A lysine sat at the edge of a greasy patch on the target, a DUF937 domain-containing protein from Sporocytophaga, offering both a charged tip and a hydrocarbon stem. A 65-residue minibinder lay against this site with two helices and the loop between them. Nothing here was measured in a lab: the structures and binding effects were all computed.

The target, possibly one domain of the full protein: MIDQILKIAKDNLGPVLQQKEQLNSQQIDKTMEVAGESFNGGLKSMASSGNVNQLLNLFNGKSDPEGKQNFSNSIMKKFVPSLASKLGIDEAKAQSIGNSVVPFLLDKFSTEGGQAKDSGDLLKKFGIGGVGSITEKIGGFFK

The starting binder and first lead: SKEEKMSLKELEEELNKAQTLIIILYMILENDPGDEESERIRRIARRQIRRAKRLFRLIIEKKNN

This is the structural model for those sequences.
């Protein structure tokens, strides 16, 4: 699921990152890798804090500016130092890159989730890689 | 309980929310490293599974009445 959103991000933001931030192809690939890791880390942080309504709102594309801001901040907190370290750039440049990448990922994540009709449709759209594992862990609960 | 007083439509909406959360939480746990944060997420997921089972039972009971 996140890999598909990252591919879209690379295709749409790659030229912008090359022109605006002077990144070569390898640096853009590393940027997308860090973005994915930071996005997953932000999701994990939001989930573990127990505020599942904000997570549900984000995934369903429902308006929740506070939840969206909390999620964005959580991603950026992980993204900036990680990218700066991996590319050998200062944090100001990593912040500028994150300001382009993170909002794009949030928008695509919410858009993809908001198109689902029910939990079965969600599983089809996002759970292909985990179909057997998820179904087995919850005993075929999804009917 | 509050759930026992819900209409069939309200119960079905709550079941869909619980199922959606379960999917999201297990998606996040893919390639789980077994740290403290992942354990909290698993506890939350188990809670949602228990809630979904309870909601499903209530739905069946309302349909049988």
């Amino acid at each position: 699921m996140i890999d598909q959103i990252l591919k879209i991000a690379k295709d749409n933001l790659g030229p912008v990152l090359q022109q605006k931030e002077q990144l070569n192809s390898q640096q853009i690939d590393k940027t997308m890798e860090v973005a994915g890791e930071s996005f997953n880390g932000g999701l994990k942080s939001m989930a573990s804090s127990g505020n599942v309504n904000q997570l549900l709102n984000l995934f369903n594309g429902k308006s929740d500016p506070e939840g969206k801001q909390n999620f964005s901040n959580s991603i950026m907190k992980k993204f900036v130092p990680s990218l700066a370290s991996k590319l050998g750039i200062d944090e100001a440049k990593a912040q500028s890159i994150g300001n382009s990448v993170v909002p794009f990922l949030l928008d695509k994540f919410s858009t993809e989730g908001g198109q689902a009709k029910d939990s079965g449709d969600l599983l089809k759209k996002f759970g292909i890689g985990g179909v057997g594992s998820i179904t087995e862990k919850i005993g075929g609960f999804f009917k | 309980s509050k759930e026992e007083k819900m209409s069939l439509k309200e119960l079905e909406e709550e079941l869909n929310k619980a199922q959606t959360l379960i999917i999201i939480l297990y998606m996040i746990l893919e390639n789980d490293p077994g740290d403290e944060e992942s354990e909290r997420i698993r506890r939350i997921a188990r809670r949602q599974i228990r809630r979904a089972k309870r909601l499903f039972r209530l739905i069946i009971e309302k349909k049988n009445n």

The first mutant changed binder Glu30 to Asn and Asp35 to Pro, and was flagged for a large predicted loss of affinity. Glu30, on the first helix, had only grazed target Gly129 and Gly130, while Asp35, in the loop, had formed a salt bridge with that lysine, Lys44. The mutant could not be placed reliably. Proline removes the charge and restricts the backbone, a plausible cause, but neither replacement was tested alone.

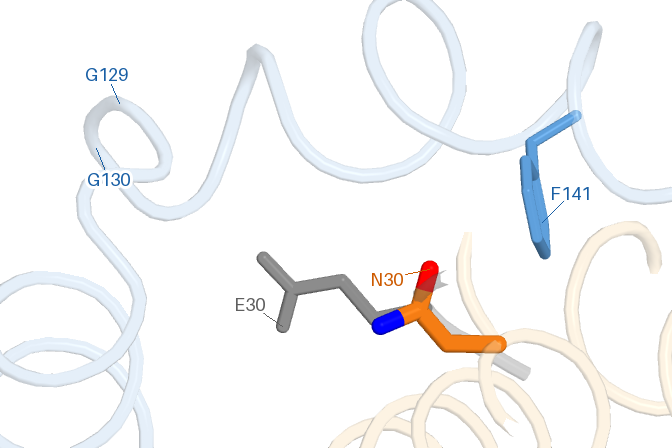
Binder Glu30 to Asn near target Gly129, Gly130 and Phe141, with the old side chain gray, the new one orange and target residues blue. The close-ups each come from a single predicted structure, whose polar contacts are dashed; the discussion ignores those that don't recur across predictions.

With binder Leu21 changed to Val and Glu37 to Met, the complex was predicted to be about as stable as before. The shorter valine kept target Val52 but lost Leu56. On the second helix, methionine still lay against target Lys44 and Ser48, without glutamate's hydrogen bonds to Ser48 and the Ser45 backbone. Those bonds looked dispensable, though a new salt bridge from binder Asp32 to target Lys44 may have compensated.

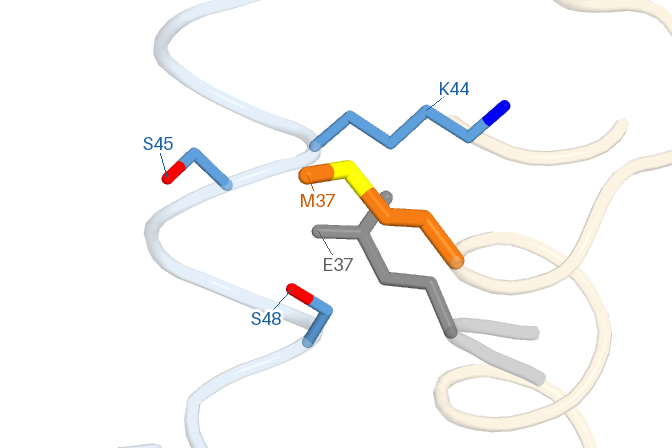
Binder Glu37 to Met beside target Lys44, Ser45 and Ser48.

When Ile24 to Gln and Glu37 to Met were introduced into the binder, predicted binding weakened. Ile24 had nestled against target Leu55 and Phe59, and no dependable pose emerged for the mutant. Since Met37 had just been tolerated, suspicion fell on glutamine, whose polar amide is costly to bury among hydrophobic side chains.

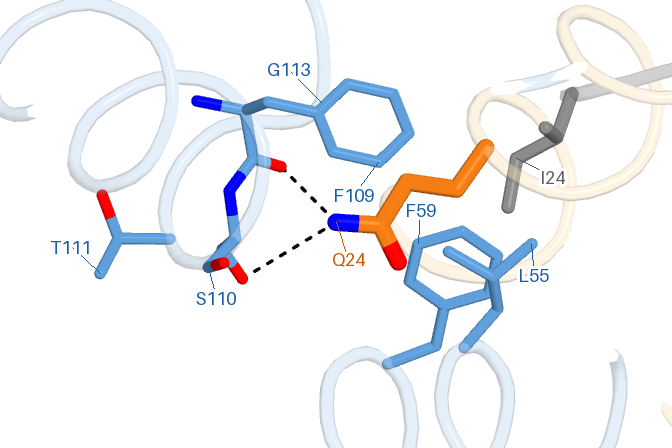
Binder Ile24 to Gln near target Leu55, Phe59 and Phe109.

Carrying binder Ile41 to Tyr, the modelled complex appeared about as stable as the current lead. Isoleucine had rested on target Lys44, Ala47 and Ser48, whereas the bulkier ring only skimmed Lys44 and Ser48. The binder shifted, losing its hydrogen bonds to target Ser119 while its Leu25, Tyr26 and Leu29 found target Phe141 or Phe142, apparently an even trade.

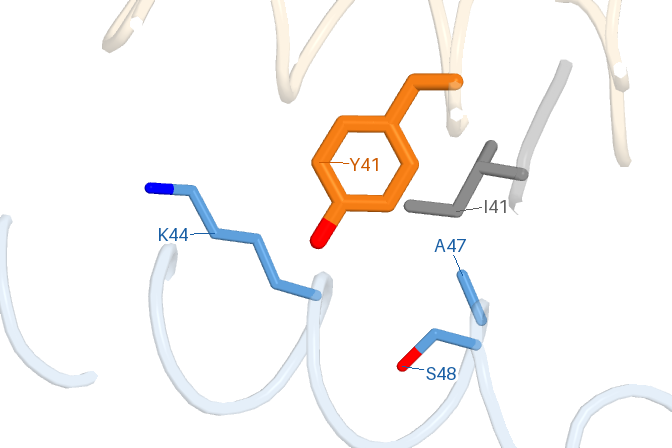
Binder Ile41 to Tyr beside target Lys44, Ala47 and Ser48.

Binder Ser38 to Asn was flagged as making little difference to predicted affinity. Both small polar side chains hydrogen-bonded to target Lys44 from the second helix, so asparagine seemed able to do serine's job.

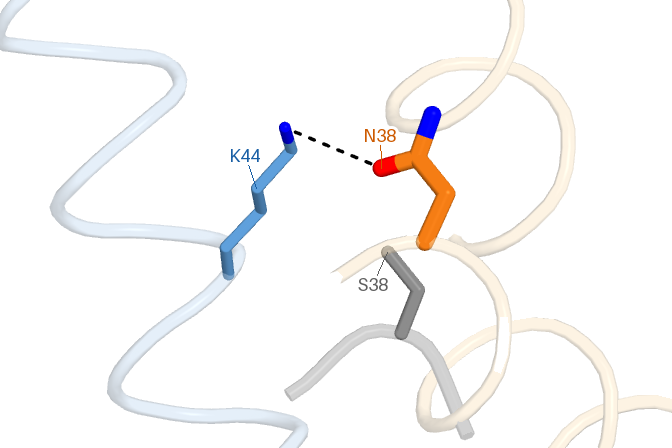
Binder Ser38 to Asn next to target Lys44.

Once the binder acquired Glu30 to Asp and Glu37 to Ser, the complex was expected to be about as stable as before. Asp30 had no lasting contact, and the short Ser37 merely brushed target Lys44 and Ser48. Again Glu37's hydrogen bonds went at no apparent cost, and again binder Asp32 paired with target Lys44.

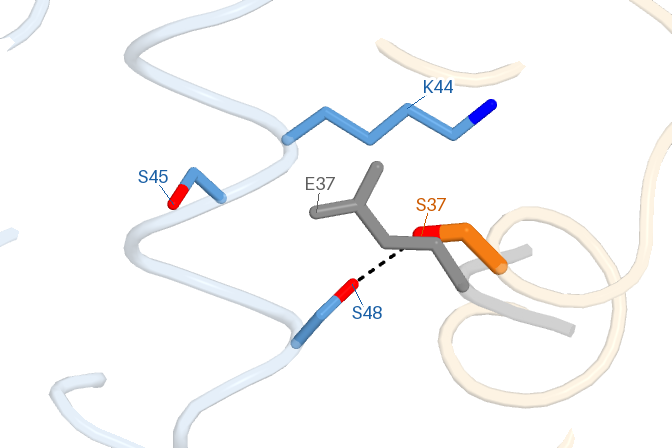
Binder Glu37 to Ser beside target Lys44, Ser45 and Ser48.

Introducing Ile28 to Glu and Ala52 to Ile into the binder weakened predicted binding sharply. Ile28 had leaned on target Leu43 and Lys44, and Ala52 on target Phe141. The mutant's placement was uncertain, so the cause remained open: a charge against leucine, crowding near phenylalanine, or both.

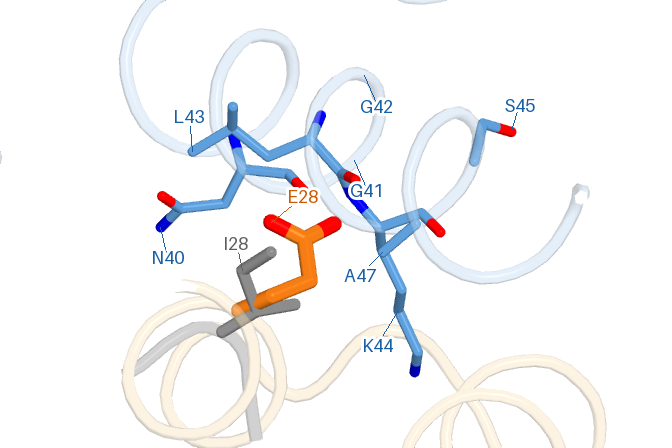
Binder Ile28 to Glu, laid onto the earlier design's pose, near target Asn40, Leu43 and Lys44.

With binder Thr20 changed to Val and Leu21 to Trp, the modelled complex appeared less stable than the current lead. Thr20 had touched target Leu56, Phe59 and Leu122, and Leu21 had covered target Val52 and Leu56. No trustworthy arrangement was found. Tryptophan may have been too large, although losing threonine's hydroxyl could also have mattered.

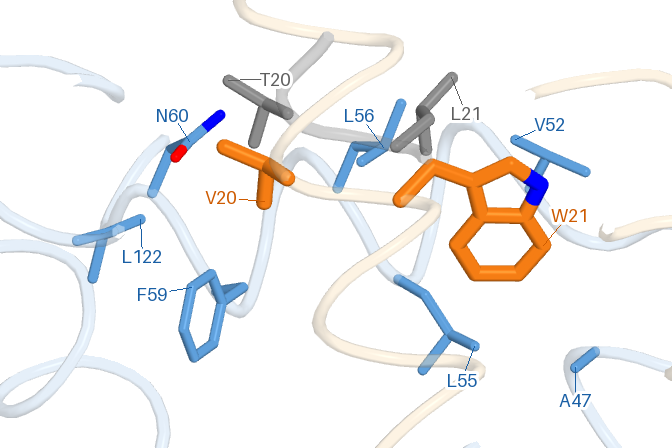
Binder Thr20 to Val and Leu21 to Trp among target Val52, Leu56, Phe59 and Leu122.

Binder Leu21 to Lys with Glu37 to Gln drew a flag for a predicted loss of affinity. The new contacts could not be read with confidence. Position 37 had already accepted methionine and serine, so the likelier problem was a charged lysine where leucine had met target Val52 and Leu56.

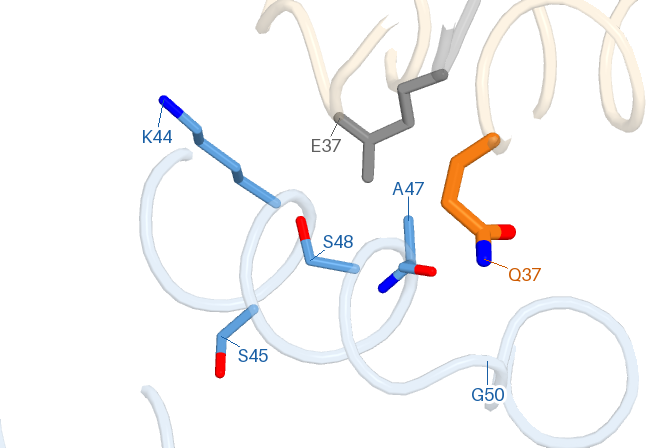
Binder Glu37 to Gln near target Lys44, Ser45 and Ser48.

Given Gln19 to Leu and Ile28 to Val in the binder, the complex was computed to be less stable. Gln19 had hydrogen-bonded to target Ser119 and touched Phe141 and Phe142. Leucine cannot make that bond, and valine has less reach toward target Leu43 and Lys44. Either could have hurt, and there was no reliable pose to decide between them.

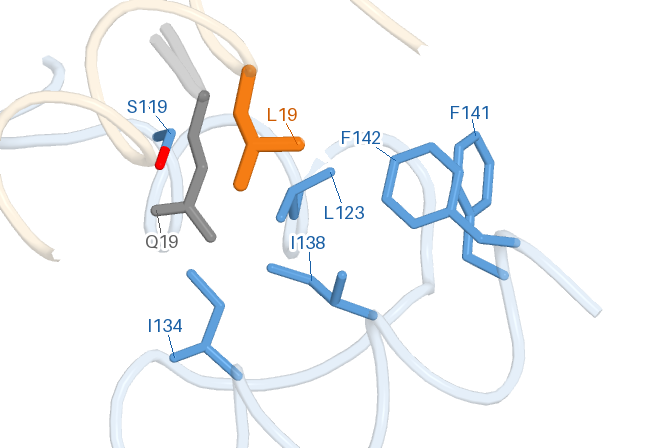
Binder Gln19 to Leu near target Ser119, Phe141 and Phe142.

When Ile22 to Gln went into the binder, predicted binding stayed about the same. Contact with target Ile138 disappeared, and binder Ala52 and Lys53 left target Phe141. The contacts did not explain why these losses cost so little.

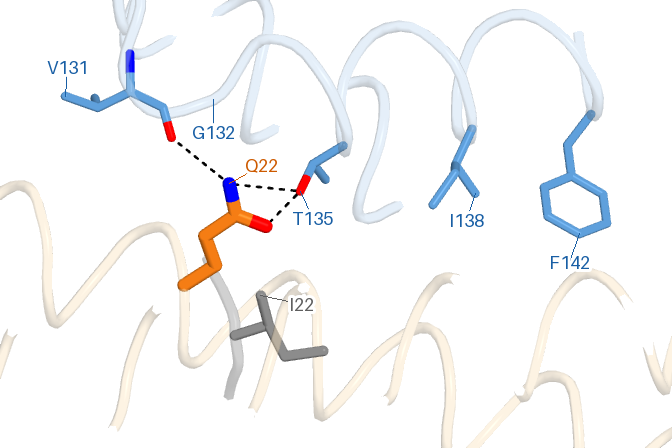
Binder Ile22 to Gln near target Thr135, Ile138 and Phe142.

Carrying Pro33 to Ser and Asp35 to Ile in the binder's loop, the modelled complex appeared about as stable as the current lead, still the starting design. Pro33's faint touch on target Lys44 and Asp35's salt bridge to it both vanished, while the binder's first helix gained contacts with target Ile134 and Phe142. Losing that bridge therefore seemed insufficient to explain the first mutant's result.

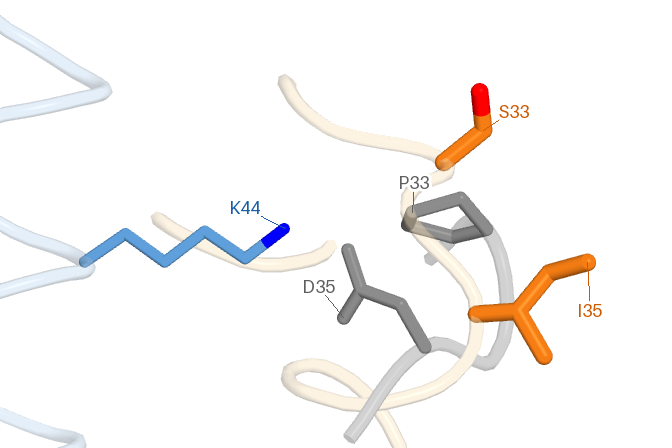
Binder Pro33 to Ser and Asp35 to Ile beside target Lys44.

Binder Asn31 to Arg was flagged for a large predicted gain in affinity. At the end of the first helix, asparagine had made no consistent contact. Arginine stretched along target Ile2, Gly36 and Asn40 and formed a salt bridge with Asp3, while binder Asp32 paired with target Lys44. Its length and charge apparently recruited an unused part of the surface, and this mutant became the current lead.

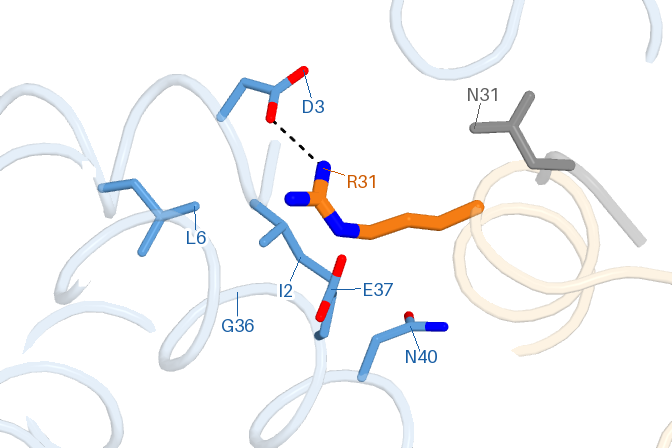
Binder Asn31 to Arg, with the old binder laid onto the new pose, near target Ile2, Asp3, Gly36 and Asn40.

Once that binder acquired Ile24 to Met and Arg31 to Lys, the complex was predicted to be far less stable. Methionine preserved the contacts with target Leu55 and Phe59, but lysine held none of arginine's. Binder Met27 also lost target Met1, and the Asp32 bridge broke. This pointed to position 31, where arginine's broad guanidinium group may matter beyond its charge, though methionine could not be cleared. Neither replacement was kept.

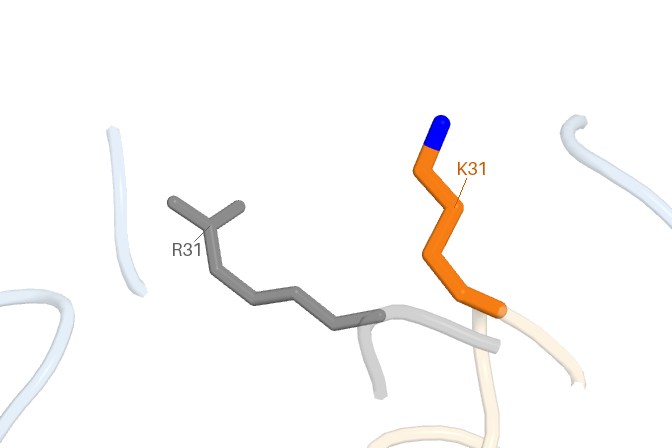
Binder Arg31 to Lys, with the old binder laid onto the new pose and no target residue close enough to draw.

When Ile24 to Leu and Arg40 to His were introduced into the binder, predicted binding improved. Leucine retained target Leu55 and Phe59 and also reached Phe109. Histidine settled against target Ser48, which arginine had hardly touched, and hydrogen-bonded to its backbone. Around target Phe141 and Phe142, binder Leu29 and Ile49 gained contacts as Gln19 and Ile23 lost some. Either replacement could have helped, and both passed into the current lead.

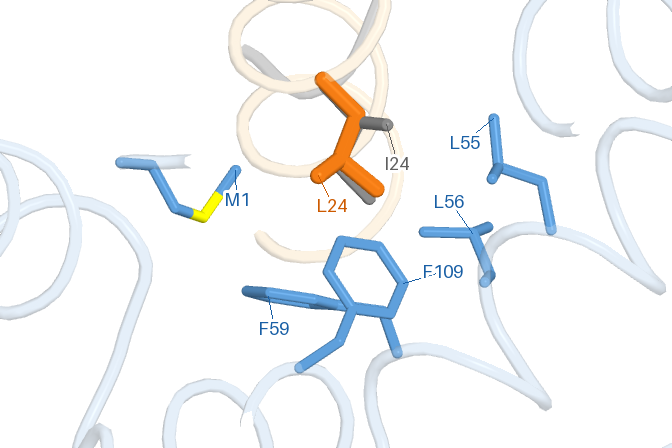
Binder Ile24 to Leu among target Leu55, Phe59 and Phe109.

Carrying binder Ile23 to Leu and His40 back to Arg, the modelled complex appeared more stable than the current lead. Ile23 had touched target Leu122 and Leu123, whereas leucine met Leu122, Phe126, Ile134 and Ile138. Binder Leu24 also gained Phe126, and Arg40 kept the bond to target Ser48's backbone. Leucine branches farther from the backbone than isoleucine, which may have suited this hydrophobic surface. Both replacements were kept.

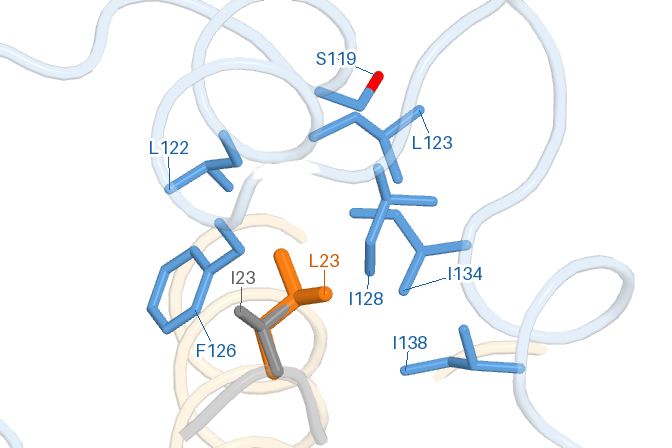
Binder Ile23 to Leu among target Leu122, Phe126, Ile134 and Ile138.

That mutant was the best overall, predicted to bind far better than the start, from which it differed by Ile23 to Leu, Ile24 to Leu and Asn31 to Arg.

Its sequence: SKEEKMSLKELEEELNKAQTLILLLYMILERDPGDEESERIRRIARRQIRRAKRLFRLIIEKKNN

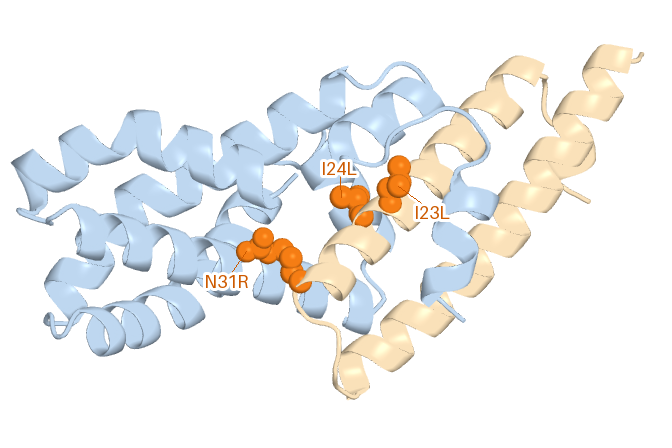
The whole final complex, with the target pale blue, the binder pale orange and the side chains that differ from the start as orange spheres.

For this target, the predictions favored a hydrophobic face on the binder's first helix, with leucine at 23 against target Leu122, Phe126, Ile134 and Ile138, and leucine at 24 against target Leu55, Phe59, Phe109 and Phe126. Binder Tyr26 and Leu29 extended that face to target Phe141 and Phe142. The clearest single preference was arginine at binder position 31, reaching target Asp3. Polar binder residues at 32, 35 and 38 gathered around target Lys44, but this edge was more forgiving, and binder positions 22, 37, 38 and 41 all accepted changes.

The predictions also favored modest hydrophobic side chains at binder position 21 and keeping isoleucine at 28. The replacements to avoid, all inferred from mutants with paired changes, were lysine or tryptophan at 21, glutamine at 24, glutamate at 28, lysine at 31 and proline at 35.